Researcher: The starting design is a 93-residue minibinder against the lichenan-specific phosphotransferase enzyme IIB component from Bacillota.

Target: MKITLLCALGMSTSLLVERMKKAASRRELDVKIEAHSVDEIDRQLKDSDVMLLGPQIRYKKKELFKKAEKEKVPIAIIDIRAYGATDGEKVLEQALHLKNNDEEGV

Starting binder: SRIHEYLERAFSLKEKFEELAERGLVTPEVRRMFEEVRERTIDVLEEMASLDEELEEEESEEEIERIKRKLRILYKIMDELFREHDEIMIMVQ

Co-folded model of the target and the binder:
């Protein structure tokens, strides 16, 4: 399973990604977690199972959600509090929950 | 809505603060001050995001104006919180 985070150009999410990877490792989950610039969405949609948007690019929600819907990739905006606290566990849980809801047809 | 500018500014300030902390330039007291102001900032950003979501779905002119008035209050609070961030960043230098 691949989780892709899309962020604003020039924004660093390396610590969040590292904490998500540590949380996944503790739970023995087989997940790949990568952060990419929002400009890469078209390429990343073809290689992602779940997509999370940084809250800073919320203003692009309609455009980005439409692209993900077309590719049938579950997408959501990262919870502001979890992002701001760099809470890798909560952001990982958000991604896993998003994928489960998609598989259940919600 | 102005929330994306505030989010970008808040997260950029955190990134800059952590860079200075890695260089040994931040005392424990300054870190506590920064984290306290940042926590309040995140609280306001969450409220702004919730109001923006309500605004997108609301059709009543009276309710739209009520939500916009709340947002204007939050904009003033954010401006004050960023002033507090700026004061703390001066302490680091």
């Amino acid at each position: 399973m691949k989780i892709t985070l899309l962020c604003a150009l020039g924004m660093s999410t390396s610590l969040l990604v590292e904490r998500m990877k540590k949380a996944a490792s503790r739970r023995e989950l087989d997940v790949k977690i990568e952060a990419h610039s929002v400009d890469e969405i078209d390429r990343q949609l073809k290689d992602s199972d779940v997509m999370l948007l940084g809250p800073q690019i919320r203003y692009k929600k309609k455009e980005l959600f439409k692209k993900a819907e077309k590719e049938k990739v579950p997408i959501a905006i990262i919870d502001i509090r979890a992002y701001g606290a760099t809470d890798g566990e909560k952001v990982l849980e958000q991604a896993l929950h998003l994928k489960n809801n998609d598989e259940e047809g919600v | 809505s102005r929330i994306h500018e505030y989010l970008e500014r808040a997260f950029s300030l955190k990134e800059k603060f952590e860079e200075l902390a890695e260089r040994g330039l931040v005392t424990p007291e300054v870190r506590r001050m920064f984290e306290e102001v940042r926590e309040r900032t995140i609280d306001v950003l969450e409220e702004m995001a919730s109001l923006d979501e309500e605004l997108e779905e609301e059709e009543s002119e009276e309710e739209i104006e009520r939500i916009k008035r709340k947002l204007r209050i939050l904009y003033k609070i954010m401006d004050e919180l960023f002033r507090e961030h700026d004061e703390i960043m001066i302490m680091v230098q």

How does it sit?

Modeller: On binder helix 1, His4, Leu7 and Phe11 cover the target's Pro55, Gln56, Tyr59, Ile80, Tyr83 and Gly84. Helix 2 meets target Arg58, Ile80, Arg81 and Gly84, largely through charged side chains. All structures and effects here are computed, not measured by experiment. Each mutant is compared with the parent, the best design so far.

Researcher: What about isoleucine 3 to arginine with leucine 7 to phenylalanine?

Modeller: Ile3 grazes target Arg58 and Ile80, while Leu7 rests on Pro55, Gln56 and Ile80. The predicted loss is large. No reliable pose emerges, so contacts cannot explain it.

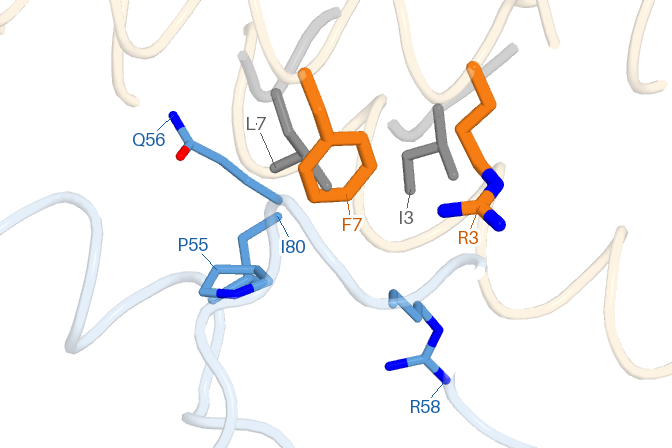
Isoleucine 3 to arginine and leucine 7 to phenylalanine, old side chains gray and new orange, with target Pro55, Gln56, Arg58 and Ile80 blue. Each close-up shows one of several predicted models, with close polar atoms joined by dashes; a bond that most other predictions lack is treated as absent in the text.

Researcher: And alanine 49 to lysine, on helix 2?

Modeller: Ala49 lightly touches target Arg58 and Ile80. Predicted affinity is far lower, with no dependable pose. A long, positive side chain may fit poorly beside that arginine.

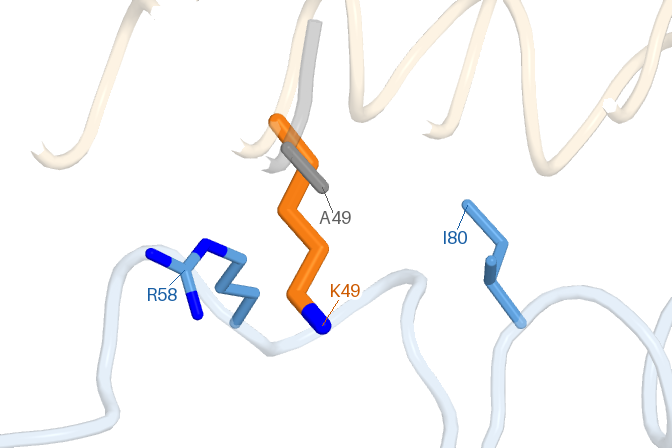
Alanine 49 to lysine, beside target Arg58 and Ile80.

Researcher: Phenylalanine 11 to isoleucine with leucine 45 to tyrosine?

Modeller: Phe11 lies against target Pro55, Gln56, Tyr83 and Gly84; Leu45 just reaches Ile80. This is a predicted loss. The mutant's placement is uncertain, and neither mutation can be blamed alone.

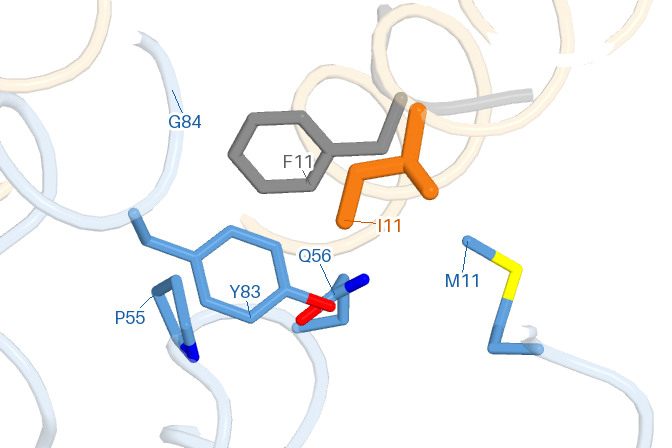
Phenylalanine 11 to isoleucine, laid onto the parent's pose, near target Pro55, Gln56 and Tyr83.

Researcher: Aspartate 43 to threonine?

Modeller: Asp43, on helix 2, forms a salt bridge with target Arg81. Predicted affinity is higher, and this mutant becomes the parent. Thr43 hydrogen-bonds to the same arginine. Binder Glu39 and Glu46 already pair with it, so a neutral partner may ease the crowding of negative charge.

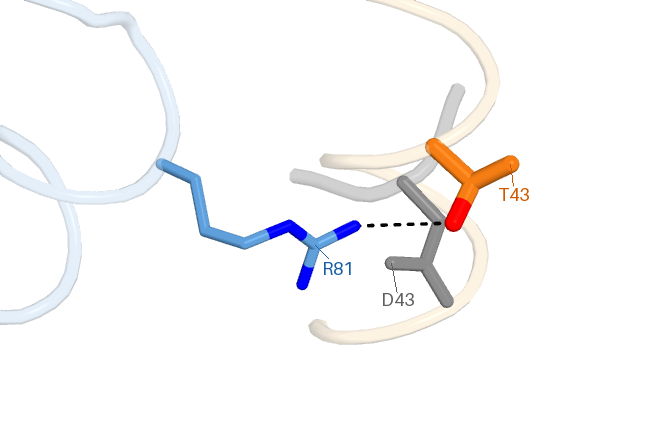
Aspartate 43 to threonine, beside target Arg81.

Researcher: Histidine 4 to glutamate with leucine 7 to alanine?

Modeller: His4 leans on target Tyr59, and Leu7 on Pro55, Gln56 and Ile80. A large predicted loss follows. Without a trustworthy pose, lost hydrophobic packing is only a plausible cause.

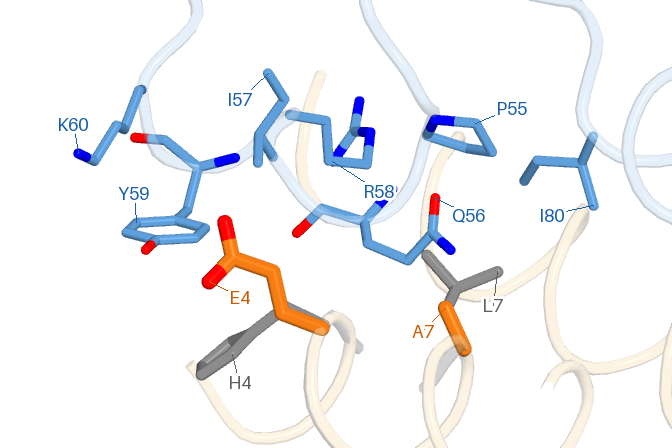
Histidine 4 to glutamate and leucine 7 to alanine, laid onto the parent's pose, near target Pro55, Gln56, Tyr59 and Ile80.

Researcher: Glutamate 8 to phenylalanine with glutamate 53 to aspartate?

Modeller: Glu8 touches target Gln56, and Glu53 pairs with Arg58. The result is a predicted gain, so both carry forward. Phe8 contacts target Ala8 and Gln56, while Asp53 bridges to both Arg58 and Lys61. Binder Ile42 picks up target Ile80 as binder Glu46 loses its packing. Either the ring or the added charge pairing could be responsible.

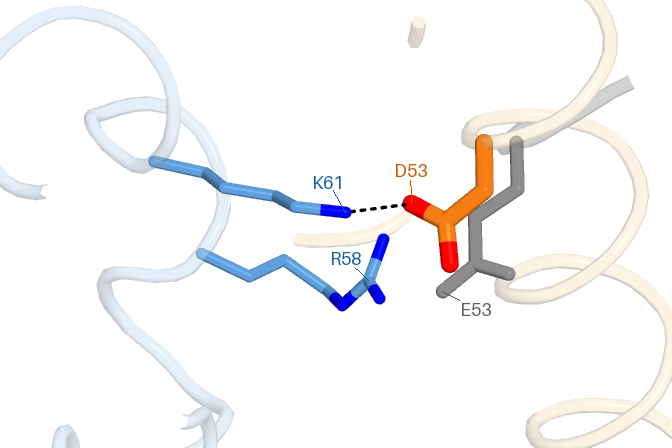
Glutamate 53 to aspartate, with target Arg58 and Lys61.

Researcher: Histidine 4 to methionine with arginine 38 to leucine?

Modeller: His4 meets target Tyr59, and Arg38 hydrogen-bonds to the backbone of target Gly84. Predicted affinity is lower. Met4 keeps Tyr59 and adds Gln56, but Leu38 makes no lasting contact, and binder Phe11 slips off target Pro55 and Gln56. Leucine's side chain cannot supply that hydrogen bond, which may contribute.

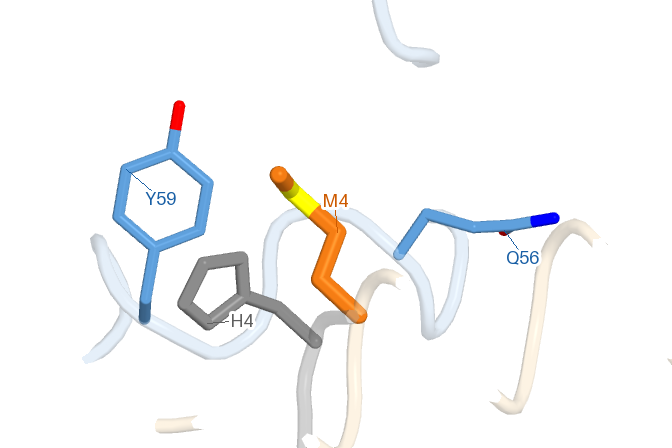
Histidine 4 to methionine, with target Gln56 and Tyr59.

Researcher: Phenylalanine 11 to isoleucine with aspartate 52 to tyrosine?

Modeller: Phe11 spans the target patch around Pro55 and Tyr83, while Asp52 brushes Arg58. The pair gives a large predicted loss and no credible pose. Both Ile11 mutants fare badly, which casts suspicion on that mutation without isolating it.

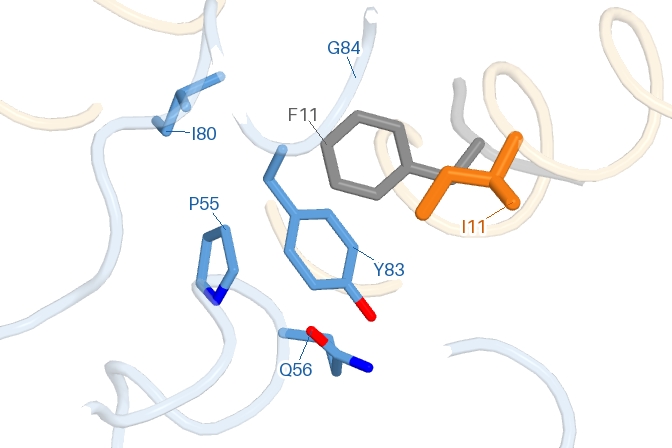
Phenylalanine 11 to isoleucine, among target Pro55, Gln56, Ile80, Tyr83 and Gly84.

Researcher: Leucine 7 to valine with glutamate 39 to alanine?

Modeller: Leu7 contacts target Pro55, Gln56 and Ile80; Glu39 forms a salt bridge with Arg81. Predicted affinity is much lower. The shorter Val7 misses Ile80, and Ala39 gives up the bridge. Both losses may matter.

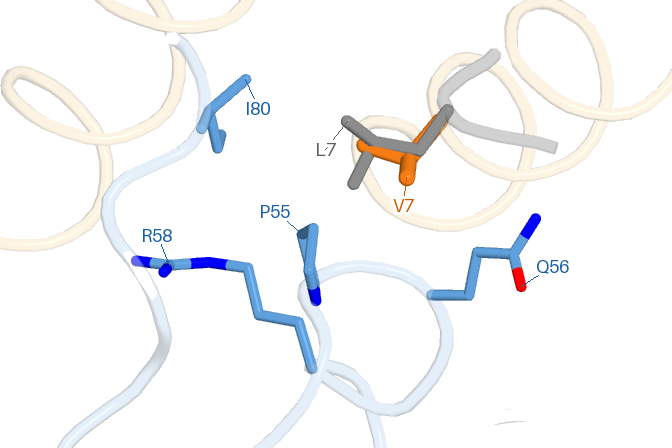
Leucine 7 to valine, near target Pro55, Gln56 and Ile80.

Researcher: Phenylalanine 8 to threonine with arginine 38 to tyrosine?

Modeller: Phe8 sits against target Ala8 and Gln56, and Arg38 bonds to the Gly84 backbone. The predicted gain is large, making this the new parent. Thr8 touches target Met11, while Tyr38 keeps the hydrogen bond and also lies against Gly84. Binder Glu46 regains its packing on target Ile80 and Arg81. Glycine leaves its backbone accessible, which probably suits a flat ring bearing a hydroxyl, though the two mutations' effects cannot be separated.

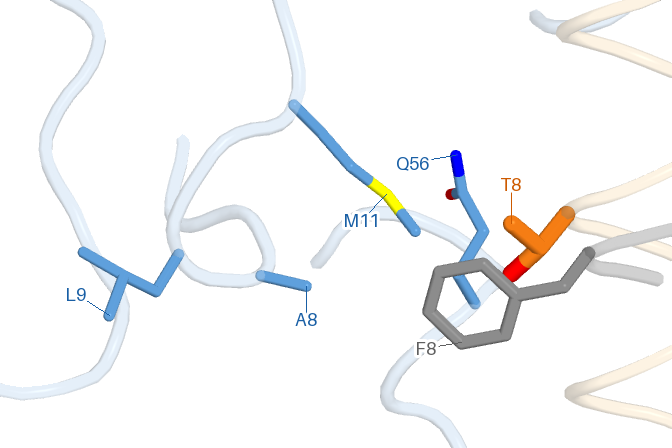
Phenylalanine 8 to threonine, near target Ala8, Met11 and Gln56.

Researcher: Phenylalanine 11 to alanine with alanine 49 to glycine?

Modeller: Phe11 covers target Pro55, Gln56, Tyr83 and Gly84; Ala49 skims Arg58 and Ile80. This brings a large predicted loss. Ala11 holds no stable contact, while Gly49 still skims the same residues. The missing ring is the likelier cause, although glycine may also loosen helix 2.

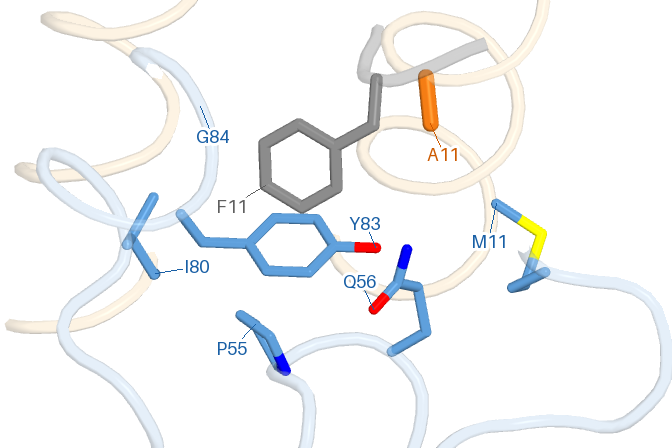
Phenylalanine 11 to alanine, near target Pro55, Gln56, Tyr83 and Gly84.

Researcher: Phenylalanine 11 to methionine with glutamate 15 to serine?

Modeller: Phe11 occupies that same patch, and Glu15 just reaches target Ser12. Predicted affinity is far lower. The new methionine retains target Tyr83 and Gly84 but not Pro55 or Gln56, and Ser15 has no steady partner. Binder Ile3, His4 and Leu7 also shed contacts, suggesting that a flexible chain seats helix 1 less well than the ring.

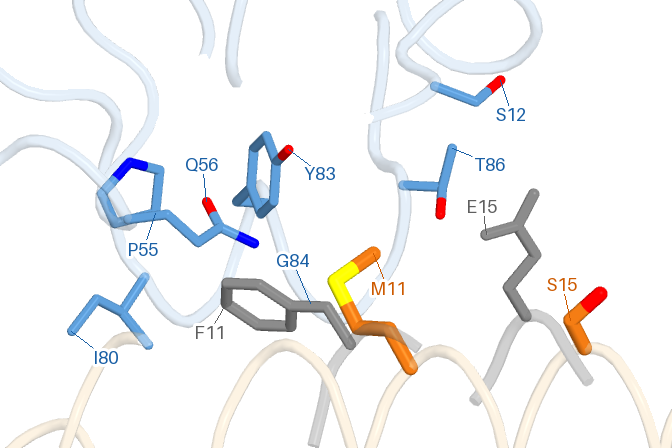
Phenylalanine 11 to methionine and glutamate 15 to serine, near target Ser12, Pro55, Gln56 and Tyr83.

Researcher: Glutamate 19 to alanine with glutamate 47 to lysine?

Modeller: Neither glutamate consistently touches the target. Predicted affinity is essentially unchanged, and the parent stays. The replacements make no steady contact either, presumably why even a charge reversal is tolerated.

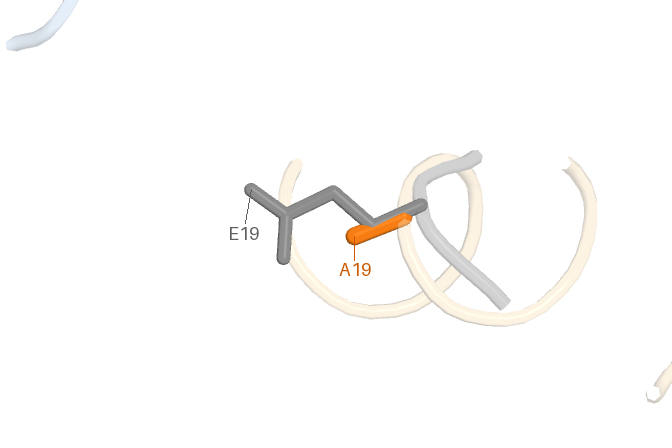
Glutamate 19 to alanine, with no target residue close enough to draw.

Researcher: Leucine 7 to phenylalanine alone?

Modeller: Leu7 nestles among target Pro55, Gln56 and Ile80. The mutant shows a predicted loss. Phe7 keeps those partners and adds Arg58, which also pairs with binder Asp52. However, binder Ile3 loses target Arg58 and binder Ile42 loses target Ile80, so the bulkier ring may displace its neighbours.

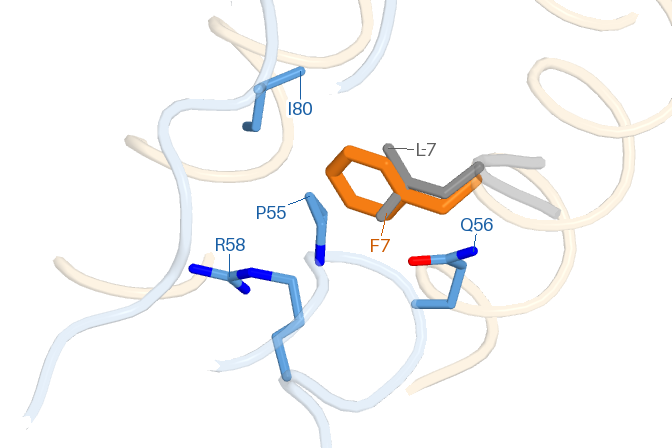
Leucine 7 to phenylalanine, among target Pro55, Gln56, Arg58 and Ile80.

Researcher: Phenylalanine 11 to aspartate?

Modeller: The ring presses against target Pro55, Gln56, Tyr83 and Gly84. Predicted affinity drops sharply. Asp11 abandons that patch and hydrogen-bonds to target Ser12, as does binder Glu15. These polar bonds apparently cannot replace the burial of a largely nonpolar surface.

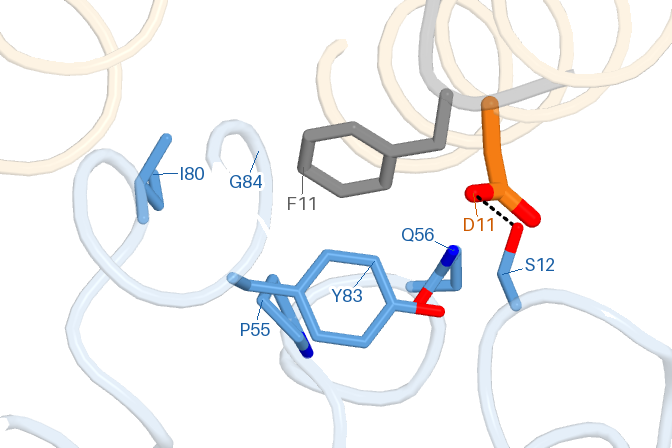
Phenylalanine 11 to aspartate, near target Ser12, Pro55, Gln56 and Tyr83.

Researcher: Isoleucine 42 to glutamate?

Modeller: Ile42, on helix 2, rests against target Ile80 and Arg81. Here predicted affinity is lower. Glu42 gains a salt bridge to Arg81 but leaves Ile80, and binder Tyr38 loses its hold on target Gly84. Another acid around that arginine seems a poor trade for hydrophobic packing.

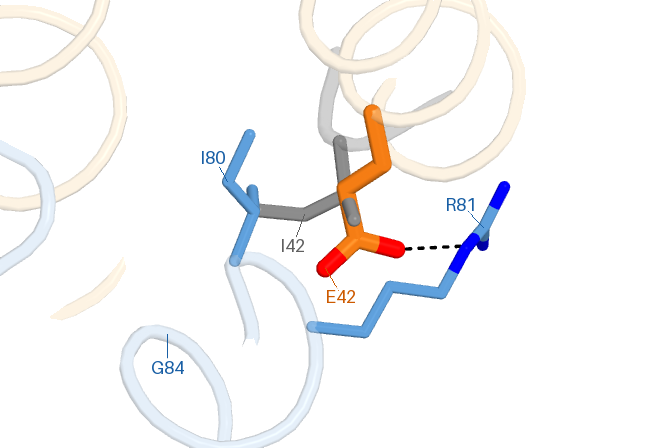
Isoleucine 42 to glutamate, with target Ile80, Arg81 and Gly84.

Researcher: Leucine 7 to alanine with leucine 20 to aspartate?

Modeller: Leu7 meets target Pro55, Gln56 and Ile80, whereas Leu20 has no regular target contact. The predicted loss is large. Neither replacement engages the target, and new helix 2 contacts with target Arg58 and Ile80 do not compensate. The gap at position 7 probably matters, though Asp20 could also destabilize the binder.

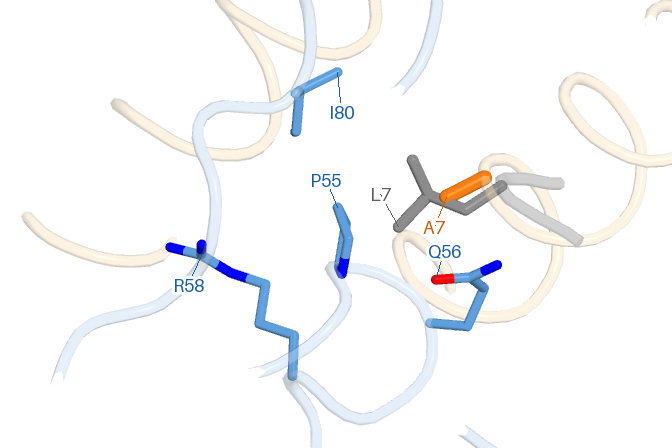
Leucine 7 to alanine, near target Pro55, Gln56, Arg58 and Ile80.

Researcher: Which design is best overall?

Modeller: The one combining glutamate 8 to threonine (by way of phenylalanine), arginine 38 to tyrosine, aspartate 43 to threonine and glutamate 53 to aspartate. Its predicted affinity is far higher than the starting design's, and its interface is modelled with confidence.

Final binder: SRIHEYLTRAFSLKEKFEELAERGLVTPEVRRMFEEVYERTITVLEEMASLDDELEEEESEEEIERIKRKLRILYKIMDELFREHDEIMIMVQ

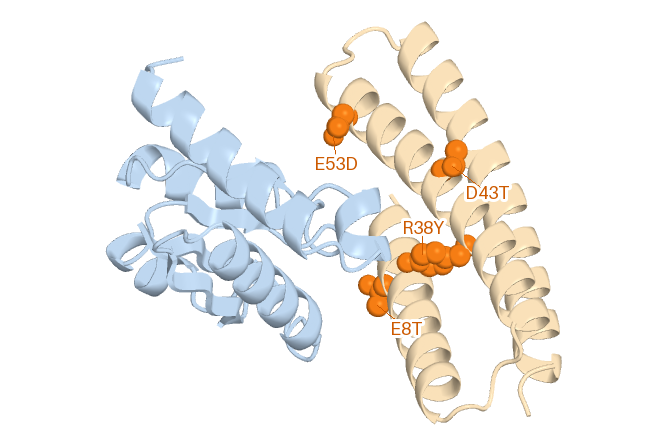
The final complex, target pale blue and binder pale orange, with side chains that differ from the start as orange spheres.

Researcher: So what does this target want from a binder?

Modeller: The predictions favor a closely fitted hydrophobic centre on helix 1: leucine at 7 against target Pro55, Gln56 and Ile80, and phenylalanine at 11 reaching across to Tyr83 and Gly84. Around them, binder Ile3, His4 and Thr8 meet target Arg58, Tyr59 and Met11, respectively.

On helix 2, they favor hydrophobic Ile42 against target Ile80, and Tyr38 packing and hydrogen-bonding at target Gly84, though its gain is seen only together with Thr8. Target Arg81 is best served by acidic Glu39 and Glu46 with neutral, polar Thr43. Further along, binder Asp53 pairs with target Arg58 and Lys61, and binder Glu56 also reaches that lysine.

They argue against shrinking or enlarging binder Leu7, removing the ring at 11, placing an acid at 42 or putting lysine at 49. An added salt bridge or hydrogen bond is not expected to help here when it costs the central packing.